# Tuning an antibody against a PadR-family regulator

The target is a transcription regulator PadR N-terminal domain-containing protein, and the binder is an antibody Fv.

Target sequence: MSINKYFRHTPAFILLFLAQKPAYGALLFKRLDEEMPFNLIDTPALYRALNSLEKEGAIEAYWDTSEPGPAKKWYQITQKGMEKLSVLKQDIEKRKKDLDFFLETYGELQIWN

Starting design: VH: QITLKESGPTLVKPTQTLTLTCTFSGFSLSTSMVGVSWIRQPPGKALEWLASIWVLDITHNNPSLKSRLTVTKDTSKNQVVLTMTNMDPVDTATYYCARTGDRPQEAGAFAIWGQGTLVTVSS VL: DIQMTQSPSSLSTSVGDRVTITCRASQDIDDQLAWYQQKPGKAPKLLIYAASRLQSGVASRFSGSGSGTDFTFTISSLQPEDVATYFCQQGLTTTYTFGQGTKLEIK

Computed backbone of the complex, before any changes:
Amino acid sequence: MSINKYFRHTPAFILLFLAQKPAYGALLFKRLDEEMPFNLIDTPALYRALNSLEKEGAIEAYWDTSEPGPAKKWYQITQKGMEKLSVLKQDIEKRKKDLDFFLETYGELQIWN
Amino acid sequence: QITLKESGPTLVKPTQTLTLTCTFSGFSLSTSMVGVSWIRQPPGKALEWLASIWVLDITHNNPSLKSRLTVTKDTSKNQVVLTMTNMDPVDTATYYCARTGDRPQEAGAFAIWGQGTLVTVSS
Amino acid sequence: DIQMTQSPSSLSTSVGDRVTITCRASQDIDDQLAWYQQKPGKAPKLLIYAASRLQSGVASRFSGSGSGTDFTFTISSLQPEDVATYFCQQGLTTTYTFGQGTKLEIK
Repeated sequence: MSINKYFRHTPAFILLFLAQKPAYGALLFKRLDEEMPFNLIDTPALYRALNSLEKEGAIEAYWDTSEPGPAKKWYQITQKGMEKLSVLKQDIEKRKKDLDFFLETYGELQIWN
Repeated sequence: QITLKESGPTLVKPTQTLTLTCTFSGFSLSTSMVGVSWIRQPPGKALEWLASIWVLDITHNNPSLKSRLTVTKDTSKNQVVLTMTNMDPVDTATYYCARTGDRPQEAGAFAIWGQGTLVTVSS
Repeated sequence: DIQMTQSPSSLSTSVGDRVTITCRASQDIDDQLAWYQQKPGKAPKLLIYAASRLQSGVASRFSGSGSGTDFTFTISSLQPEDVATYFCQQGLTTTYTFGQGTKLEIK
């Protein structure tokens, strides 16, 4: 059972995918499951992040009512969202450096196994 | 009134680099949230997506060709440029540029296509 | 990659007949499927997007249905100008993939 349901980079992946093309939430979730090697983002986390990003103006929504049934809420990234994505990329780069340090240091300890 | 037109060489030699330009008319890449893609079709065969470019020069390349492909755009000239290295006779195909529709729900399909340009790779 | 498999690979039928072509995705793509018509020497023309939505300017005899993995394209009454190859395409991911095509001919 995964214990990391609060993946800190959720907004970054949402913005990354929406920078490639617009999507509604179910499409984003399908992409996360298919394209991330170890996706820890569940549906509630996805929609909480979408709501937060919309409130801060990083994404905007359009309602598609042209099909029978419930309307689909499409999201697309804004210029503010692109600026945020750039900042999040820099944060991810720093986290990657820390993780690389951990793995290198761990490998030195495993010399006796 | 939206049009796309591919331009570039129609004959290249094996190992050479192909450069194709897609020129747009009737809209601006600087103000549109649309995707532009390069798609090729070998004679008598299926269409194959090559690469796409989106907002802020974000690109995505076909994984099987990733290291050979570069896509850039020049919004001031309404152009998207494909560079494909190390051409081989199997790359002989008609090369198209294509664009998504204007609305978010249309982003999964190519509503607008150029006429295509046949590129032959032969010594 | 999401593989798209069309059936049949070719079809010969009469003017006025109903034509049905199917497309199967290797995984669930929701409604993110498009259908194209391509005549020899020409670029593809988008007919249907989002599985069932008719592109502007496309005749109403063309229709699409399905979701998930199984999709159907229909011409309600075949016309002579419909002789072409028809392709499906998935648009869920930005690694777009196309079906191999169905050649449609008139007897």

The structures and binding effects described here are a prediction model's educated guesses, not measurements. Antibody residues carry H: for the heavy chain or L: for the light, while target residues have no prefix. Numbering is sequential along each chain.

In the starting design, CDR-H2 rests on the target from Ala19 to Pro22 and on Met82, while CDR-H3 reaches the strands bearing Tyr62 and Trp74. The light chain lies against Lys21, Leu27 and Lys30, and forms salt bridges with Lys30, Asp64, Glu67 and Lys72. Each step mutates the working design, meaning the best so far, and is judged against it.

## Step 1: H:Leu56Ile

For the H:Leu56Ile variant, the predicted affinity improves. This CDR-H2 residue touches Met82 before and after, staying hydrophobic while its branch moves closer to the backbone. Elsewhere, L:Thr94 gains a hydrogen bond to Arg31 and H:Trp54 loses contact with Lys21. The local contacts do not explain the gain. The variant becomes the working design.

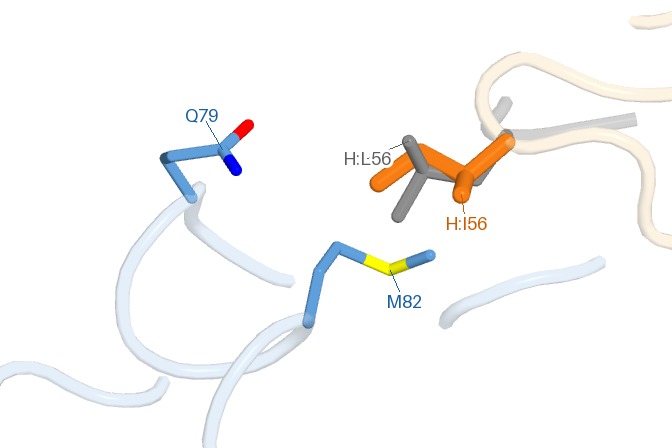
H:Leu56Ile near Gln79 and Met82, with the old side chain gray, the new one orange and target residues blue. Only one of the repeated predictions is pictured each time, with dashes for its possible hydrogen bonds; some don't hold up in repeat predictions, and the text doesn't count them.

## Step 2: H:His60Lys and L:Gln27Gly

H:His60Lys with L:Gln27Gly is predicted to be a probable improvement. In CDR-H2, the histidine only grazes Gln20, whereas lysine forms a salt bridge with Glu35, despite sitting near the positive Arg31. In CDR-L1, glycine gives up the glutamine's contact with Glu34. H:Val55 also settles against Met82. The new charge pair plausibly helps, but the mutations are not tested separately. Both are carried forward.

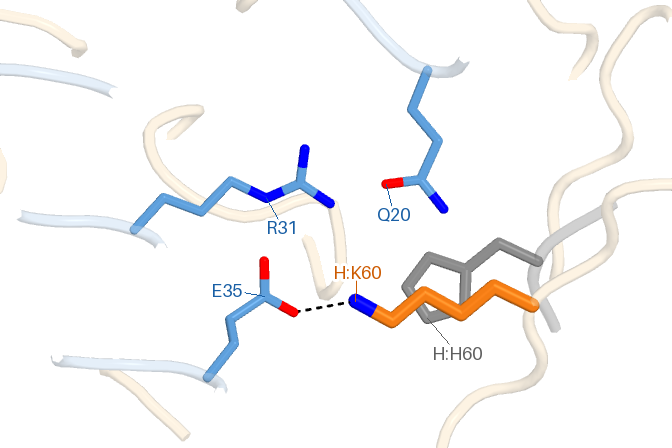
H:His60Lys with target residues Gln20, Arg31 and Glu35.

## Step 3: L:Gln32Leu

Here L:Gln32Leu lowers predicted binding. Both side chains lie against Leu27 from CDR-L1, so leucine adds no new partner despite its hydrophobic neighbor. Meanwhile, L:Asp31 comes close to the similarly negative Glu67. Repulsion may contribute, though that is weak evidence for a cause. Glutamine stays.

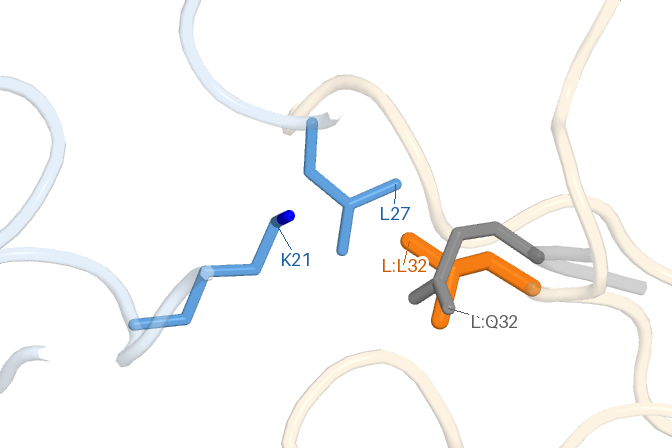
L:Gln32Leu beside Lys21 and Leu27.

## Step 4: H:Val55Ala and L:Asp30Ser

With H:Val55Ala and L:Asp30Ser, the computed affinity reads flat. The shorter alanine no longer reaches Met82. In CDR-L1, serine keeps the hydrogen bond to Tyr24 and still touches Lys30, but loses the Lys30 salt bridge and the Leu27 contact. These losses appear tolerable together. L:Asp31 again approaches Glu67, so that approach alone is unlikely to explain step 3. Neither mutation is kept.

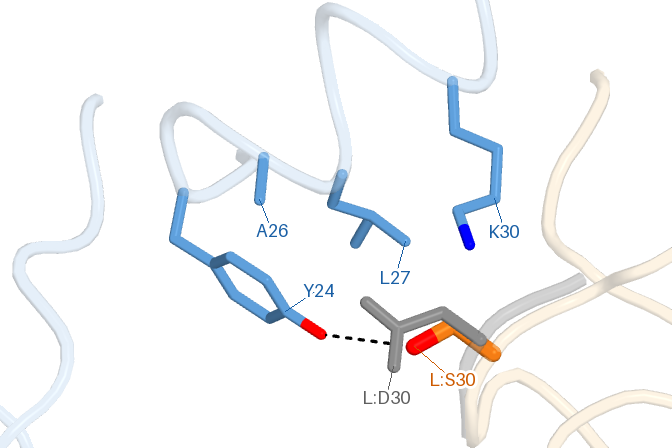
L:Asp30Ser with Tyr24, Ala26, Leu27 and Lys30.

## Step 5: H:Gln105Thr and L:Thr93Asn

Against the target, the variant with H:Gln105Thr and L:Thr93Asn is predicted to perform worse than the working design. In CDR-H3, threonine keeps Trp74 and adds Asp64. In CDR-L3, asparagine keeps Glu35, adds Arg31 and trades packing against Glu34 for a hydrogen bond. Added contacts need not mean a better design, and these do not explain the decline. The pair is dropped.

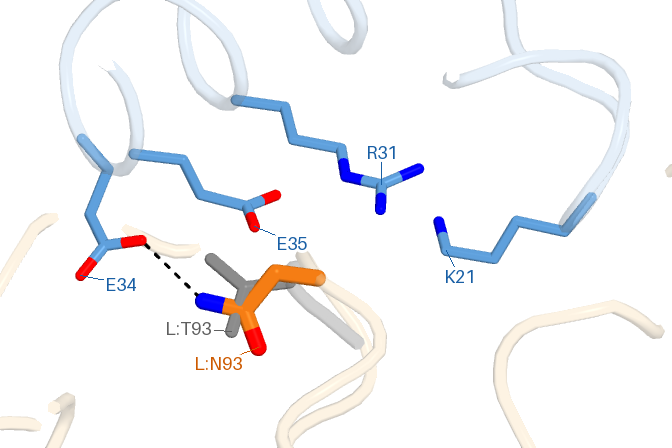
L:Thr93Asn with Lys21, Arg31, Glu34 and Glu35.

## Step 6: H:Trp54Asn and H:Gln105Met

For the variant with H:Trp54Asn and H:Gln105Met, the predicted affinity declines sharply. The CDR-H2 tryptophan covers Gln20 and hydrogen-bonds to its backbone. Asparagine bonds to the Ala19 backbone instead, without that packing, and H:Met33 and H:Val55 both lose Met82. Methionine at H:105 keeps Trp74 and adds Asp64. Removing the broad ring may loosen the heavy chain's fit, although neither mutation is isolated. Both are discarded.

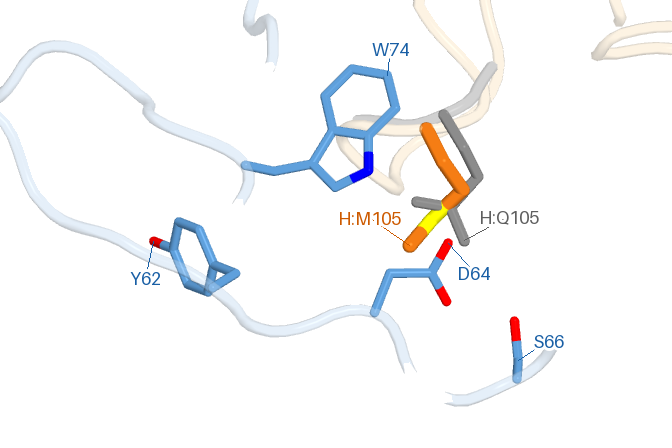
H:Gln105Met with Tyr62, Asp64, Ser66 and Trp74.

## Step 7: H:Gln105Ile and L:Thr93Ser

H:Gln105Ile with L:Thr93Ser is modelled as a probable wash. Isoleucine only skims Asp64 and Trp74, weakening the contact with the ring, and serine keeps Glu35 but loses Glu34. Elsewhere, H:Met33 gains Ile77, L:Thr94 makes a backbone hydrogen bond to Glu35, and L:Asp30 loses packing against Lys30. Gains and losses may cancel. The working design stands.

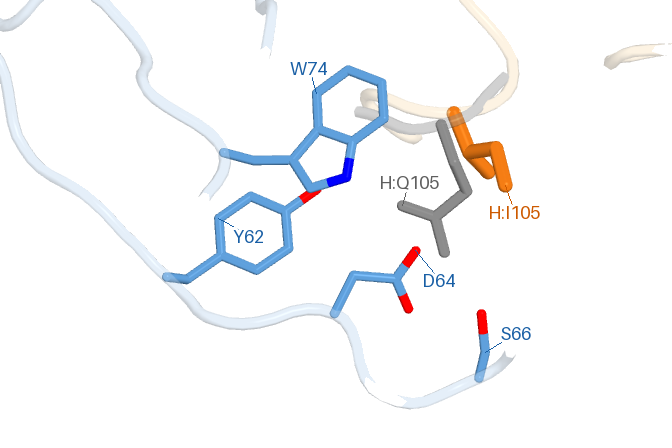
H:Gln105Ile with Tyr62, Asp64, Ser66 and Trp74.

## Step 8: H:Ile56Tyr and L:Thr93Ser

Here H:Ile56Tyr and L:Thr93Ser keep predicted binding steady. Tyrosine extends beyond Met82 to Ile77, Thr78 and Gln79, hydrogen-bonding to the Gln79 backbone, while serine only brushes Arg31 and Glu35. H:Ile58 gains Met82, but H:Met33 and H:Val55 lose it, H:Lys60 loses its salt bridge, and L:Arg53 nears the positive Lys72. The variant seems to trade one set of contacts for another and is not kept.

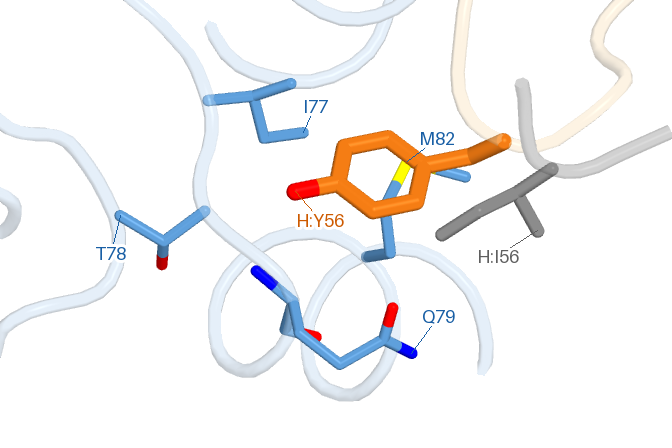
H:Ile56Tyr with Ile77, Thr78, Gln79 and Met82, the old binder laid onto the new pose.

## Step 9: L:Thr93Lys

With L:Thr93Lys, the computed affinity points down. Lysine looks attractive beside Glu34 and Glu35, yet it forms no salt bridge and touches only Glu35. H:Ala107 gains Pro22. Losing Glu34 is an incomplete explanation, since the serine variants lose it without a net cost. More plausibly, this site suits a small side chain. Threonine stays.

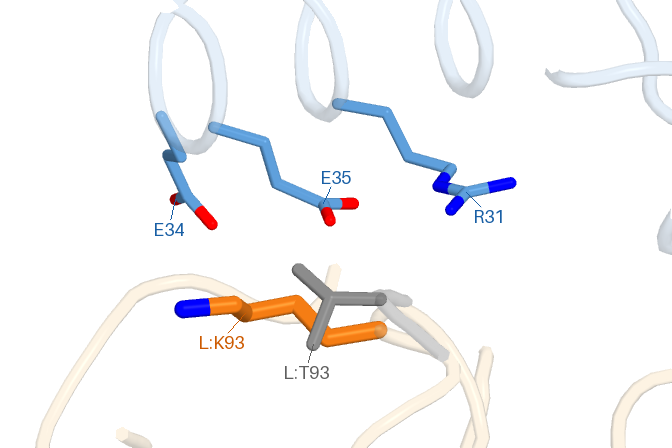
L:Thr93Lys beside Arg31, Glu34 and Glu35.

## Step 10: H:Met33Asn

Against the target, the H:Met33Asn variant is expected to perform on par with the working design. The CDR-H1 methionine rests on Met82, whereas the shorter, polar asparagine makes only glancing contact with Gln20, Ile77 and Met82. This particular hydrophobic contact therefore seems to contribute little. The mutation is not kept.

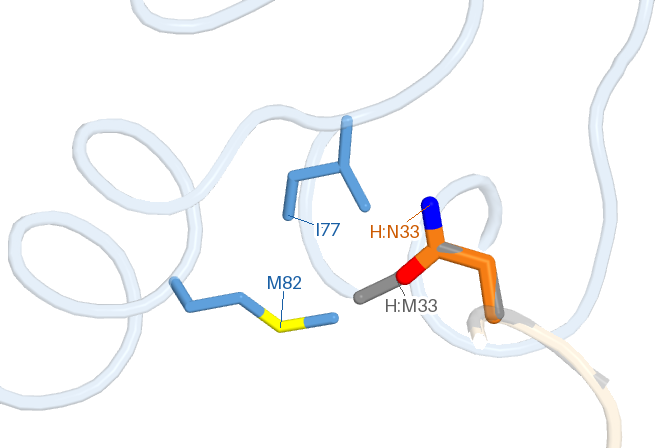
H:Met33Asn near Ile77 and Met82.

## Step 11: H:Ile56Leu and H:Gln105Pro

For the variant with H:Ile56Leu and H:Gln105Pro, the predicted affinity improves. The restored leucine touches Leu85 as well as Met82, and H:Val55 gains Ala19. Where glutamine touches Trp74 alone, proline fits against Tyr62, Asp64 and Trp74. Proline often packs well against aromatic rings and may also stiffen CDR-H3. Step 1 favors isoleucine in a different background, but no variant separates this pair. Both mutations enter the working design.

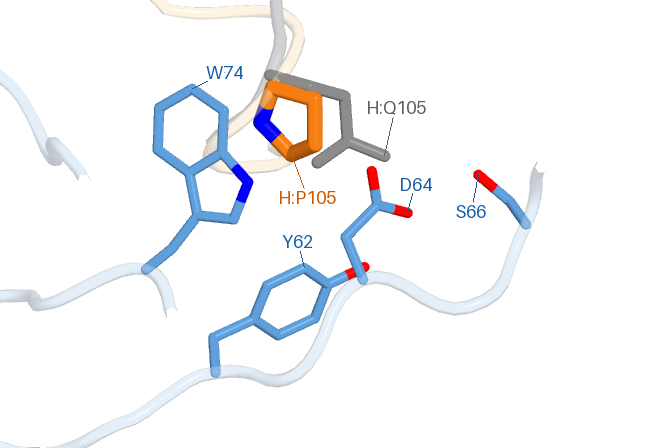
H:Gln105Pro with Tyr62, Asp64, Ser66 and Trp74.

## Step 12: H:Arg103Lys and L:Gly91Asn

H:Arg103Lys with L:Gly91Asn is predicted to be a probable wash. In CDR-H3, lysine loses the arginine's hydrogen bond to Tyr62. In CDR-L3, asparagine preserves the glycine's bond to Lys21, which uses the backbone and so can survive a side-chain change. L:Thr94 loses contact with Lys21. The working design is unchanged.

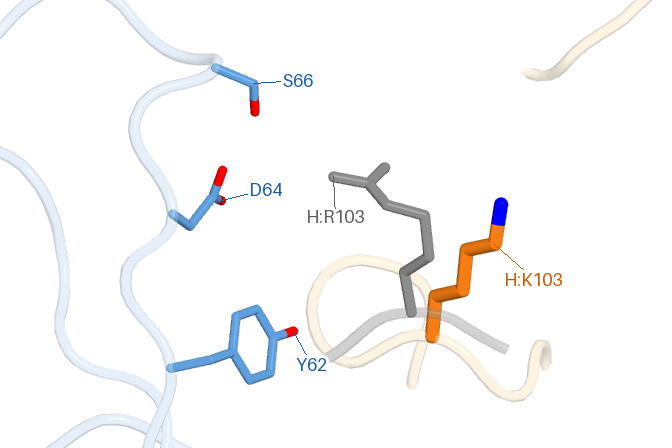
H:Arg103Lys with Tyr62, Asp64 and Ser66.

## Step 13: H:Val55Leu and H:Leu56Lys

Here H:Val55Leu and H:Leu56Lys keep modelled binding steady. The new leucine loses Ala19 and scarcely reaches Met82. Lysine loses Leu85 but retains Met82, presumably through the hydrocarbon part of its side chain. L:Asp30 gains packing against Tyr24 and L:Asp31 a hydrogen bond to it, which may compensate. Neither mutation is kept.

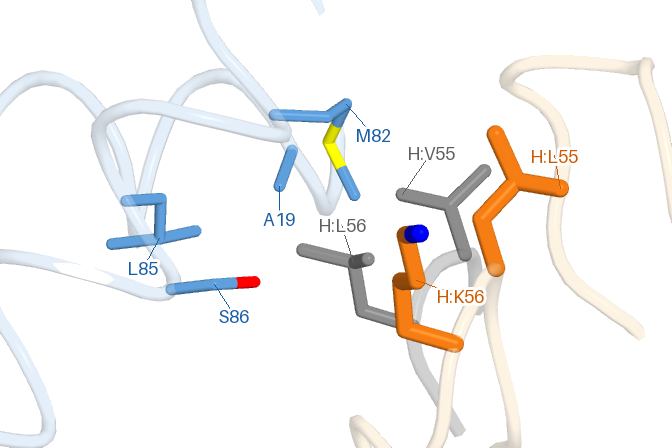
H:Val55Leu and H:Leu56Lys with Ala19, Met82, Leu85 and Ser86.

## Step 14: H:Ala107Lys and L:Thr95Asn

With H:Ala107Lys and L:Thr95Asn, the computed affinity points down. In CDR-H3, lysine touches Pro22 as alanine does, adding bulk and a charge with no target partner. In CDR-L3, asparagine loses a faint contact with Glu35, and neighboring L:Thr94 loses both its Gln20 hydrogen bond and its Lys21 contact. Either mutation could be disturbing this region, and both are dropped.

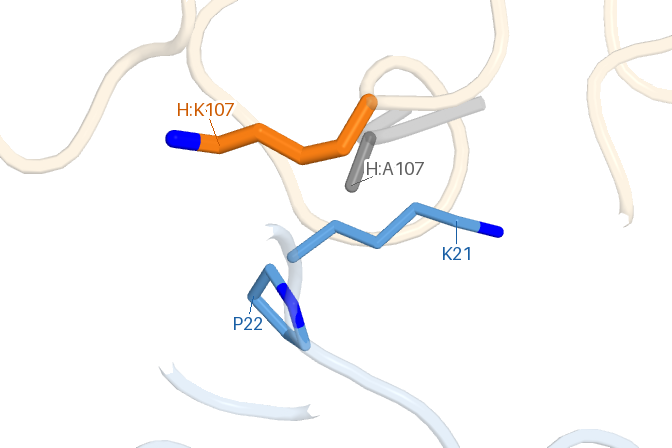
H:Ala107Lys beside Lys21 and Pro22.

## Step 15: H:Met33Asn and L:Thr93Ser

Against the target, the variant with H:Met33Asn and L:Thr93Ser is predicted to match the working design. Asparagine replaces packing against Ile77 and Met82 with a slight touch on Met82, and serine again keeps Glu35 without Glu34. This agrees with the earlier tolerance of both mutations. Neither is carried forward.

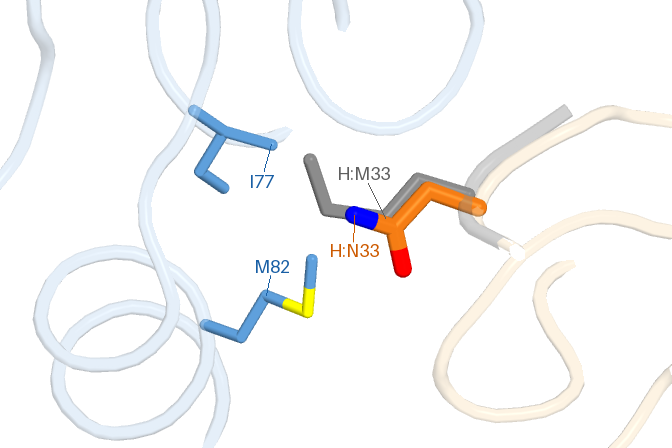
H:Met33Asn with target residues Ile77 and Met82.

## Step 16: H:Arg103Asn

For the H:Arg103Asn variant, the predicted affinity holds steady. The Tyr62 hydrogen bond disappears, L:Asp31 gains one to Tyr24, and L:Thr94 loses Lys21. Together with step 12, this suggests that neither the arginine's bond nor its charge is essential. The working design stays.

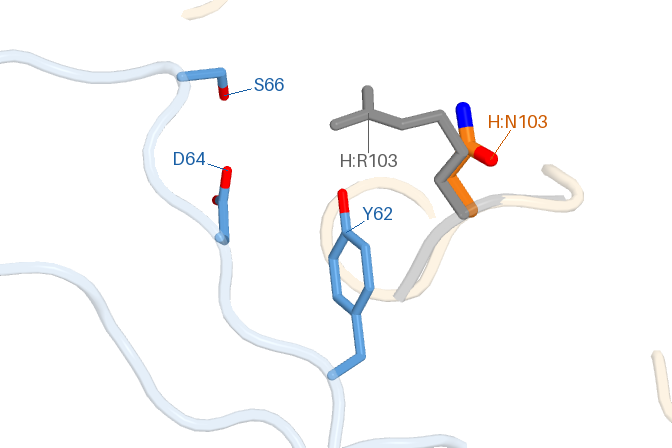
H:Arg103Asn with Tyr62, Asp64 and Ser66.

## The resulting design

The best design is the one from step 11: VH: QITLKESGPTLVKPTQTLTLTCTFSGFSLSTSMVGVSWIRQPPGKALEWLASIWVLDITKNNPSLKSRLTVTKDTSKNQVVLTMTNMDPVDTATYYCARTGDRPPEAGAFAIWGQGTLVTVSS VL: DIQMTQSPSSLSTSVGDRVTITCRASGDIDDQLAWYQQKPGKAPKLLIYAASRLQSGVASRFSGSGSGTDFTFTISSLQPEDVATYFCQQGLTTTYTFGQGTKLEIK

It differs from the start by H:His60Lys, H:Gln105Pro and L:Gln27Gly, with H:56 back at leucine. Its predicted binding is far better than the start's, and its interface is modelled with confidence.

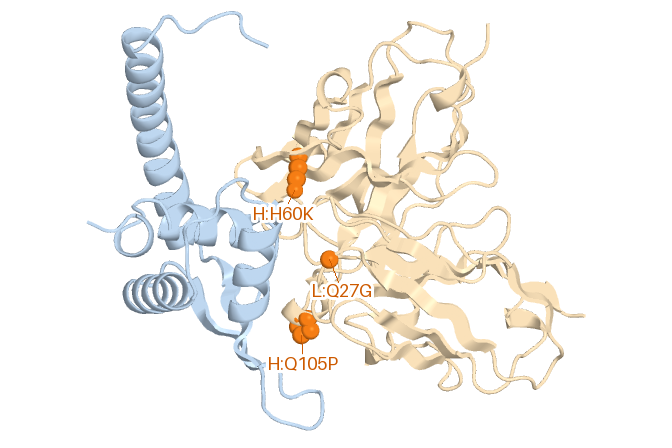
The whole final complex, with the target pale blue, the binder pale orange and side chains that differ from the start as orange spheres.

## What this target wants from a binder

On the heavy chain, the predictions favor the broad ring of H:Trp54 over Gln20, lysine at H:60 within reach of Glu35, proline at H:105 against Tyr62 and Trp74, and small H:Ala107 against Pro22. Each of these preferences rests on paired mutations. The leading designs cover Met82 with leucine or isoleucine at H:56, though variants with tyrosine or lysine there hold level.

On the light chain, the predictions favor glutamine over leucine at L:32 and a small hydroxyl side chain at L:93, and they accommodate glycine at L:27. The modelled interface also includes H:Pro104 against the aromatic patch, backbone bonds from L:91 and L:92 to Lys21, hydrogen bonds from L:Thr94, and salt bridges from L:Asp28, L:Asp31 and L:Arg53, although no step isolates their worth. H:33, H:55, H:103 and L:30 appear more forgiving.

The predictions argue against leucine at L:32 and lysine at L:93. With less certainty, because the mutations come in pairs, they also argue against shrinking H:Trp54, putting lysine at H:107, or putting asparagine at L:93 or L:95.